Biochemist: Which surface does this nanobody cover on its target, a bacterial cyclic nucleotide-binding domain-containing protein?

Target: MASTKAQLNSLKNVPLFSACSKRDLERVAKATDEITMTAGSIVIDQGDMGREAFIILKGEVTIKRNNRQIATLSDGDVVGELSLLDHGPRTASVTCATDCTLLVIDHRRFINVLDEVPSIAHKLMGSLAARIRIMDRTYTG

Starting nanobody: QLQLVESGGGLVQAGGSMRLSCAASRNIEGYVVGWHRQAPGKQRELVAKIYDDEPYYADSVKGRFTISRDNTKNTVYLQMNSLKVEDTAVYYCAAVLDFSSHTYWGQGTQVTVSS

Predicted complex (target, then binder):
Amino acid sequence: MASTKAQLNSLKNVPLFSACSKRDLERVAKATDEITMTAGSIVIDQGDMGREAFIILKGEVTIKRNNRQIATLSDGDVVGELSLLDHGPRTASVTCATDCTLLVIDHRRFINVLDEVPSIAHKLMGSLAARIRIMDRTYTG
Amino acid sequence: QLQLVESGGGLVQAGGSMRLSCAASRNIEGYVVGWHRQAPGKQRELVAKIYDDEPYYADSVKGRFTISRDNTKNTVYLQMNSLKVEDTAVYYCAAVLDFSSHTYWGQGTQVTVSS
């Protein structure tokens, strides 16, 4: 159970779960599987139809599009969640830059978490709304 | 996680100039970075954004404000000239990656323009 306690502490630092109670974090942790991957491993391959999202508990990943590195992400970041929402293909690849510890959640479990823990859905909607305003070329304020 | 820290705010007289900086903890080359502001009692509004060195501005600041990016310093700047009292607000830096649903926000820096 020490790993479950460590998972709860790490999940609290994920912005999507920052408003979660301890019991809600336990629901999130129960919906995930923990995996480890070595540096160089591919987590998400561009173009695949993704059915999973990944929460980075420890380590760094690089985001590549068309073989160009466009970002790095690390502890507390989530990848692959947009494909769960729109059922679209992966628009970039995610590769471990270091050894990584990840939590994996599939589409069905992710939807169930959103249904059971409204605070997560509210955080997600707020972040998406802000994203739309920033990303939309016609939106200026 | 990406962290953003704004600096450069303060008190300035109307007609004056000020430069804000948004320092990122990691390379932000692939991000869309925007400056937002919130005046007391008002909704937060996008002032300027930059993606792939292409800037966009709100009508209220066009010709007065310039956004720029220095990827070697992981920093985005907002040069504000010809400042008006109505530019008084807390200014926030935000960044988004089109691959991610999350929006990263800084803590904000106060800009006060006195007449």

Structural biologist: It covers strands and neighboring helices and loops, mainly through CDR3. Structures and binding outcomes here are all computed predictions, not measurements. Numbering runs sequentially along each chain, without an antibody scheme.

Biochemist: The starting nanobody is our reference, and any improvement replaces it. How does the first trial, p.Ser100Asn with p.Thr103Val, fare?

Structural biologist: Predicted binding is improved, so both edits enter the reference. Asn100 keeps a backbone hydrogen bond to target Arg131. Val103 trades a side-chain hydrogen bond to target Ser127 for packing against target Arg131 and Ile134. That added burial may help, but neither edit is isolated.

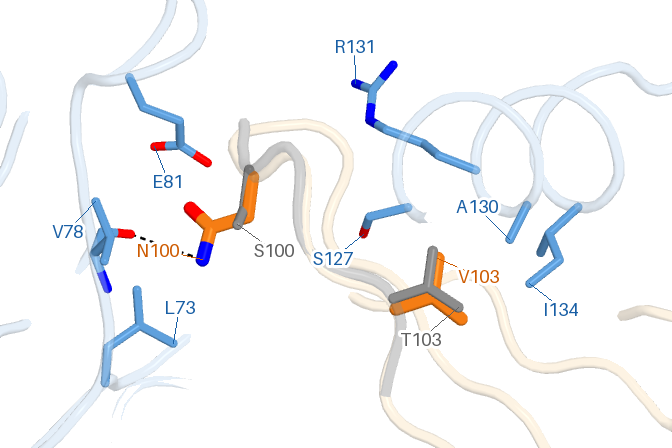
Edits p.Ser100Asn and p.Thr103Val near target Ser127, Arg131 and Ile134, with old side chains gray, new ones orange and target residues blue. In every panel, a dashed line is a polar contact in that particular model; the description keeps to bonds found in a majority of the models.

Biochemist: What about p.Phe99Gly with p.His102Ile?

Structural biologist: The predicted effect is strongly negative. Phe99 nestles among target Ile63, Val79, Ala92 and Val94, a hydrophobic pocket glycine cannot fill. That probably outweighs Ile102's added contact with target Leu16.

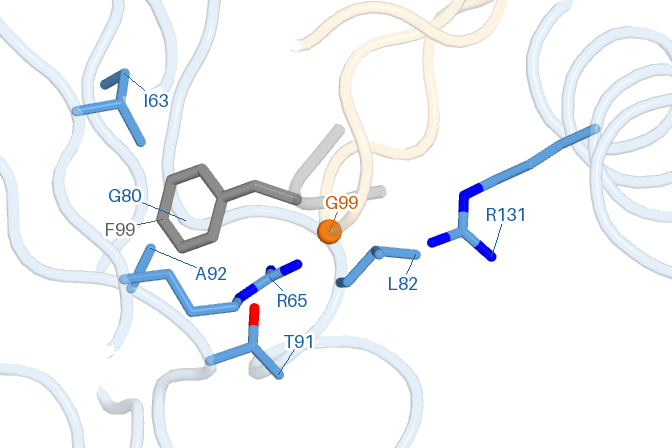
Edit p.Phe99Gly near target Ile63 and Ala92.

Biochemist: And p.Asp98Ser with p.Ser101Thr?

Structural biologist: Predicted binding is reduced. Ser98 loses aspartate's salt bridge to target Arg65, a plausible cause. However, Thr101 also loses a backbone hydrogen bond to target Ser127, while staying bonded to target Glu81.

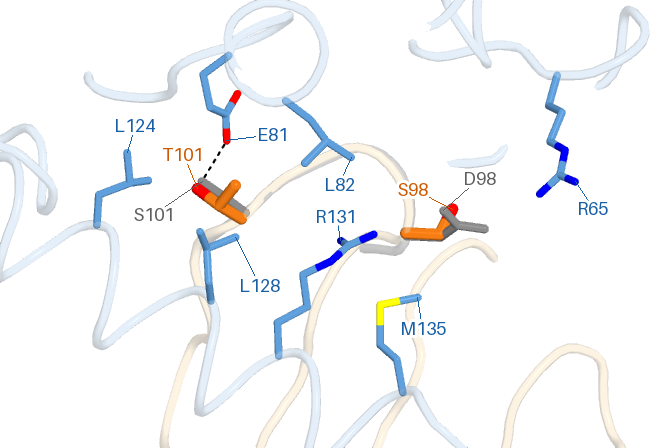
Edits p.Asp98Ser and p.Ser101Thr near target Arg65 and Glu81.

Biochemist: What comes of p.Tyr56Glu with p.His102Gln?

Structural biologist: The predicted effect is positive, and both join the reference. Position 56 still lies against target Arg137, and 102 against target Pro15. Glutamate may complement the arginine's charge, though the contacts offer no clear explanation.

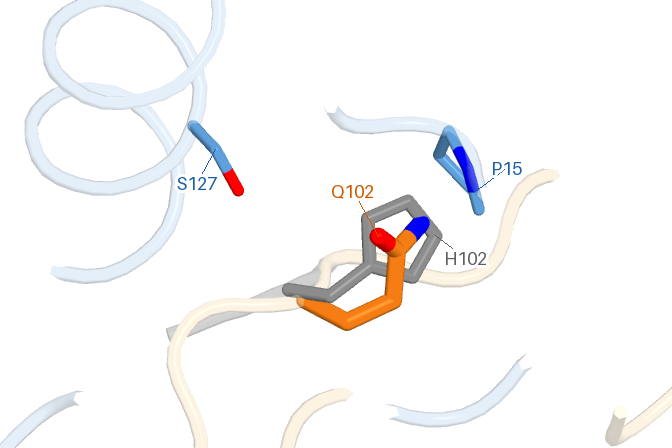
Edit p.His102Gln near target Pro15 and Ser127.

Biochemist: How about p.Glu56Gln with p.Leu97Trp?

Structural biologist: Predicted binding is greatly reduced, and the nanobody cannot be placed reliably. Tryptophan may be too bulky where Leu97 meets target Ala71, and Gln56 removes a charge beside target Arg137.

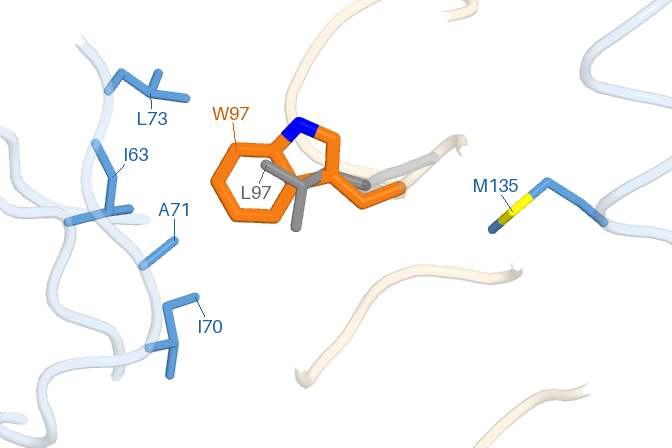
Edit p.Leu97Trp near target Ile70 and Ala71.

Biochemist: And p.Asp98Gly with p.Tyr104Phe?

Structural biologist: This trial has a large negative predicted effect. Gly98 forfeits the salt bridge to target Arg65, and Phe104 lacks the hydroxyl that bonded to target Asp77. Either loss could matter.

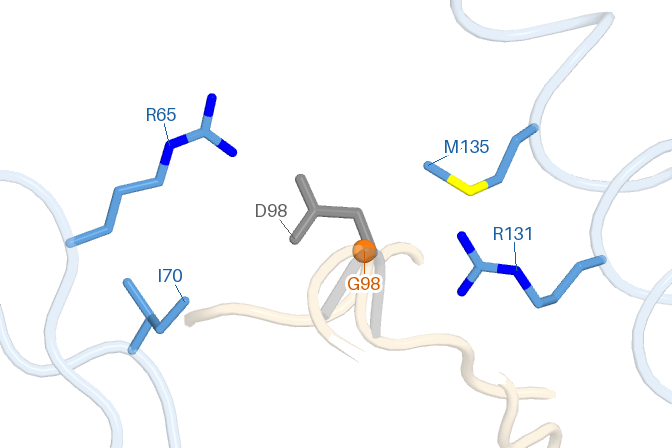
Edit p.Asp98Gly near target Arg65 and Arg131.

Biochemist: What does p.Lys49Leu do alone?

Structural biologist: Predicted binding is reduced. In CDR2, Lys49 donates hydrogen bonds to the backbone of target Ile134 and Asp136. Leucine cannot, and its packing against target Arg137 apparently fails to compensate.

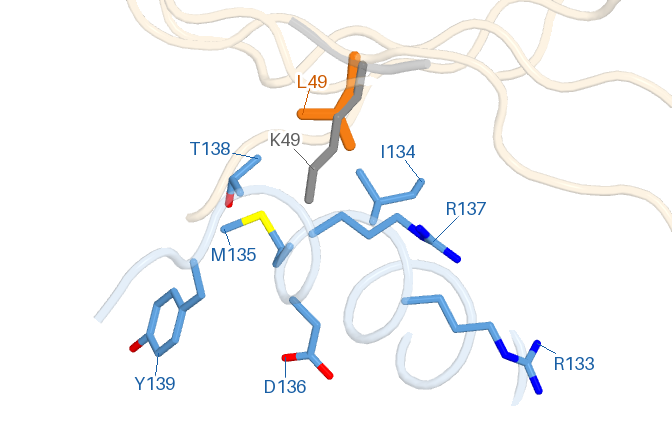
Edit p.Lys49Leu near target Ile134, Asp136 and Arg137.

Biochemist: And p.Lys49Leu together with p.Tyr57Phe?

Structural biologist: Again the predicted effect is negative. The lysine's hydrogen bonds disappear, probably the main cost. Tyr57 only grazed target Thr140, and phenylalanine finds no lasting contact.

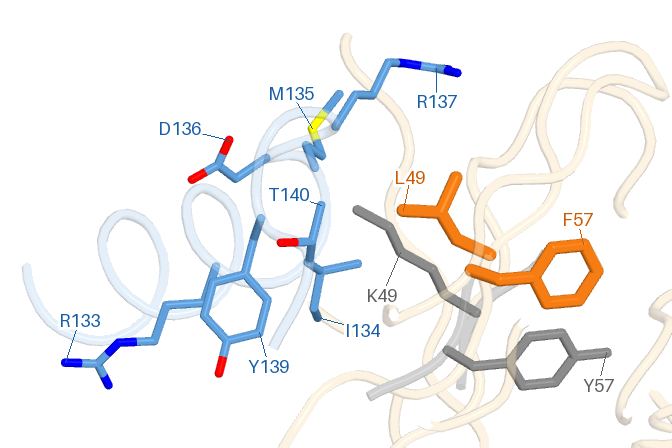
Edits p.Lys49Leu and p.Tyr57Phe near target Ile134 and Thr140.

Biochemist: What happens with p.Asp98Tyr?

Structural biologist: Predicted binding is sharply reduced, with no dependable placement of the nanobody. A bulky neutral ring cannot reproduce aspartate's salt bridge to target Arg65, which suggests that pairing matters.

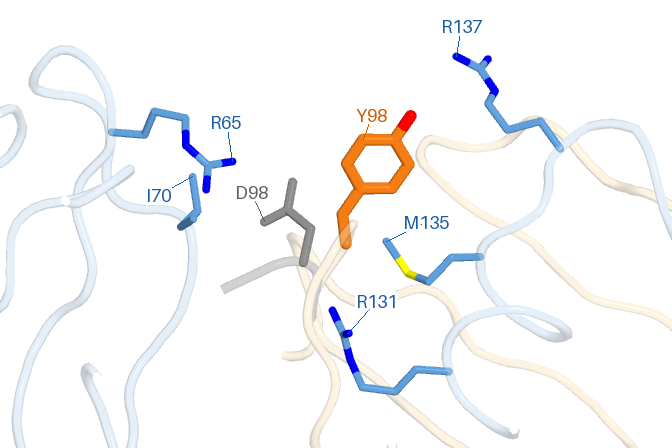
Edit p.Asp98Tyr, overlaid on the reference pose, near target Arg65.

Biochemist: What about p.Lys49Asn with p.Phe99Met?

Structural biologist: The predicted effect is strongly negative, and the complex's arrangement is uncertain. Asn49 may be too short to reach the target backbone, while flexible Met99 may fill the hydrophobic pocket less well than a ring.

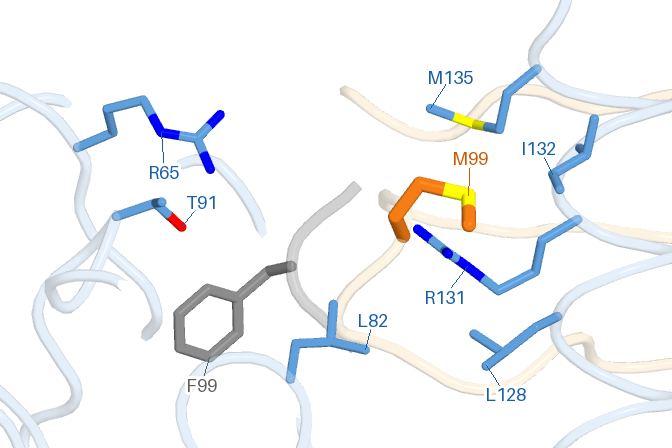
Edit p.Phe99Met, overlaid on the reference pose, near target Leu82 and Thr91.

Biochemist: And p.Gln102Leu with p.Val103Thr?

Structural biologist: Predicted binding is greatly reduced. Position 102 shifts from target Pro15 to Leu16. Thr103 regains hydrogen bonds to target Ser127 but loses valine's packing against target Arg131. Extra hydrogen bonds may not repay the cost of shedding water, although either edit could be responsible.

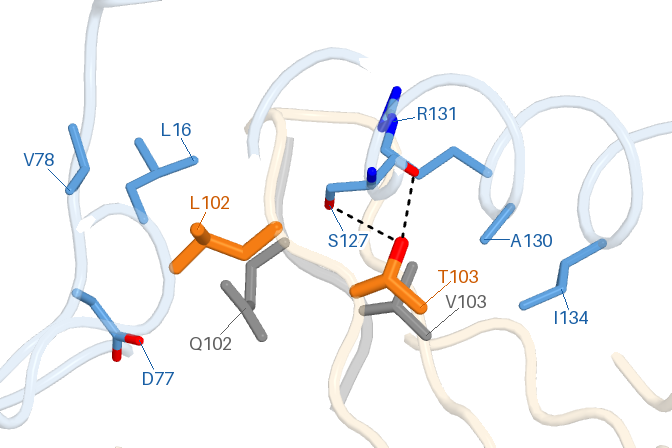
Edits p.Gln102Leu and p.Val103Thr near target Leu16 and Ser127.

Biochemist: How does p.Ala58Ser fare?

Structural biologist: Predicted binding is essentially unchanged, so the reference stays. Ala58 merely brushes target Thr140 and Gly141, and serine makes no persistent contact, so little seems to be at stake.

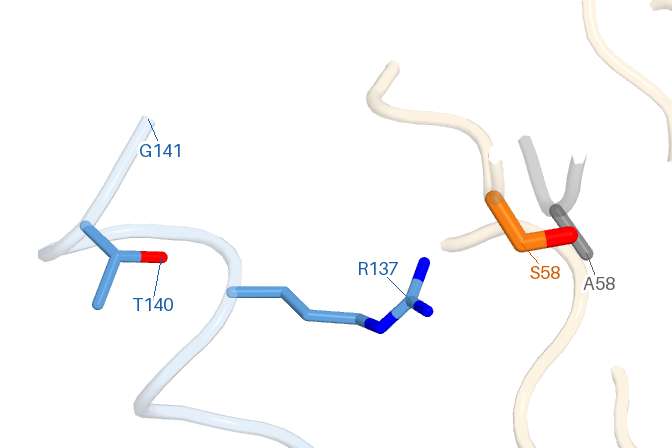
Edit p.Ala58Ser near target Thr140 and Gly141.

Biochemist: What about p.Arg26Trp, in CDR1?

Structural biologist: It has a large negative predicted effect. Arg26 forms a salt bridge with target Glu60 and a hydrogen bond with target Thr72, whereas tryptophan holds neither. Binder Gln1 also loses contacts, suggesting that this edge of the interface loosens.

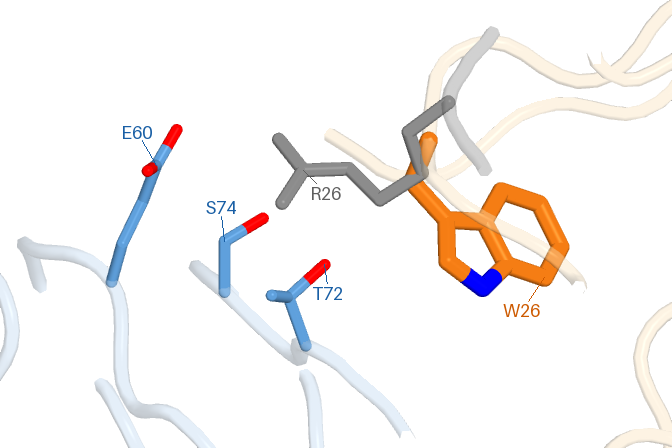
Edit p.Arg26Trp near target Glu60 and Thr72.

Biochemist: And p.Val32Tyr, in the same loop?

Structural biologist: Predicted binding is improved, making this the reference. Valine touched target Ile134 and Met135, while tyrosine packs against only the methionine, a good partner for aromatic rings. The gain may also be indirect, since binder Asn100 acquires a hydrogen bond to the backbone of target Val78.

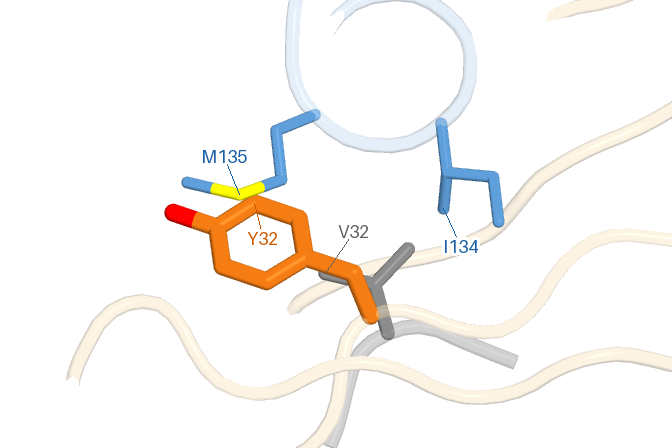
Edit p.Val32Tyr near target Ile134 and Met135.

Biochemist: What follows from p.Tyr31Val with p.Ser101Asn?

Structural biologist: Predicted binding is sharply reduced. Position 31 makes only glancing contact either way. Asn101 loses serine's side-chain hydrogen bond to target Glu81 and reaches target Leu124 and Leu128. Despite the added contacts, the larger amide may fit poorly.

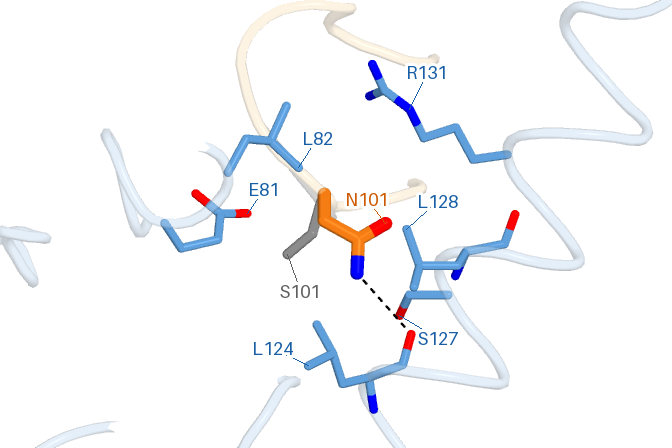
Edit p.Ser101Asn near target Glu81, Leu124 and Leu128.

Biochemist: How about p.Asn100Phe with p.Ser101Gly?

Structural biologist: The predicted effect is strongly negative. Phe100 gains packing against target Ile63, Leu73 and Val79 but drops the hydrogen bond to target Val78, and binder Phe99 loses contact with target Val79. Gly101 has no hydroxyl for target Glu81. Competing rings or lost polar contacts could explain it.

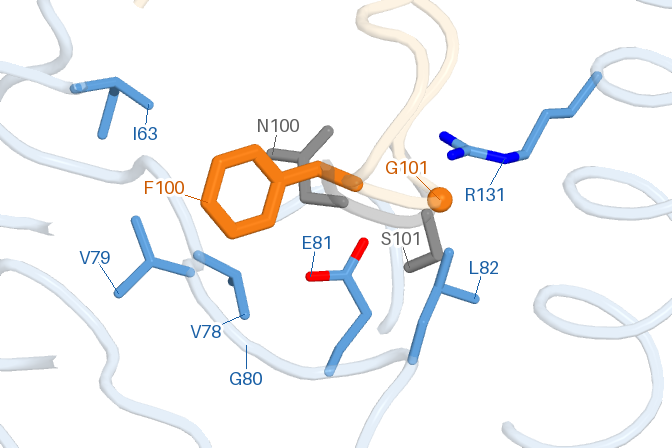
Edits p.Asn100Phe and p.Ser101Gly near target Val78, Val79 and Glu81.

Biochemist: And p.Phe99Gln?

Structural biologist: Predicted binding is greatly reduced, and no trustworthy arrangement emerges. A polar amide presumably suits the pocket around target Ile63 and Val79 far less than phenylalanine does.

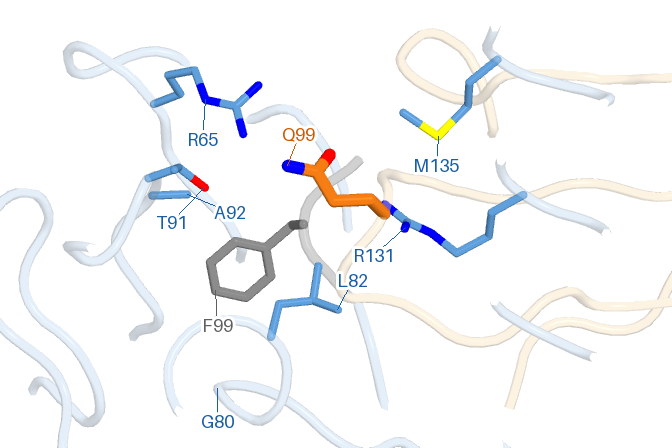
Edit p.Phe99Gln, overlaid on the reference pose, near target Thr91 and Ala92.

Biochemist: Which design is best overall?

Structural biologist: The one carrying p.Val32Tyr, p.Tyr56Glu, p.Ser100Asn, p.His102Gln and p.Thr103Val. Its predicted binding is greatly improved over the start, and its interface is modelled with confidence.

Final nanobody: QLQLVESGGGLVQAGGSMRLSCAASRNIEGYYVGWHRQAPGKQRELVAKIYDDEPEYADSVKGRFTISRDNTKNTVYLQMNSLKVEDTAVYYCAAVLDFNSQVYWGQGTQVTVSS

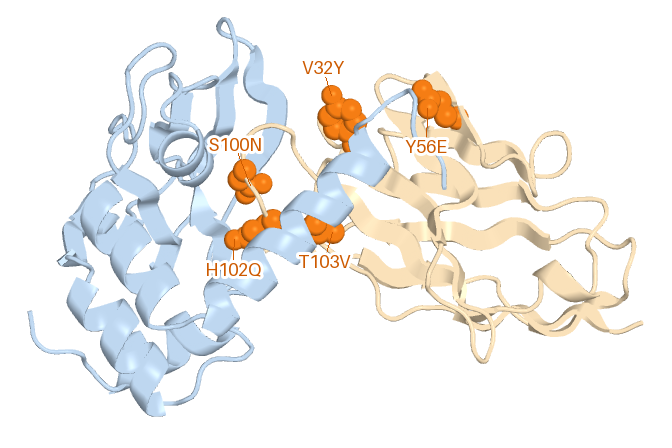
The final complex, with the target pale blue, the binder pale orange and side chains that differ from the start as orange spheres.

Biochemist: So what does this target want from a binder?

Structural biologist: The predictions favor a hydrophobic anchor surrounded by matched polar groups. Binder Phe99 fills the pocket with its ring, acidic Asp98 pairs with target Arg65, basic Arg26 pairs with target Glu60, and long Lys49 donates hydrogen bonds to the target backbone. Single edits support each of these, along with aromatic Tyr32 against target Met135.

Paired edits suggest, less firmly, keeping the hydroxyls of binder Ser101 and Tyr104 for target Glu81 and Asp77. Binder Asn100 and Gln102 end up offering amides to the backbone of target Val78, but each is favored only alongside its companion, nonpolar Val103 and acidic Glu56 respectively.

The predictions disfavor emptying the pocket or putting a polar group in it, removing the charges at binder positions 26, 49 or 98, and possibly adding bulk at 97, 100 or 101.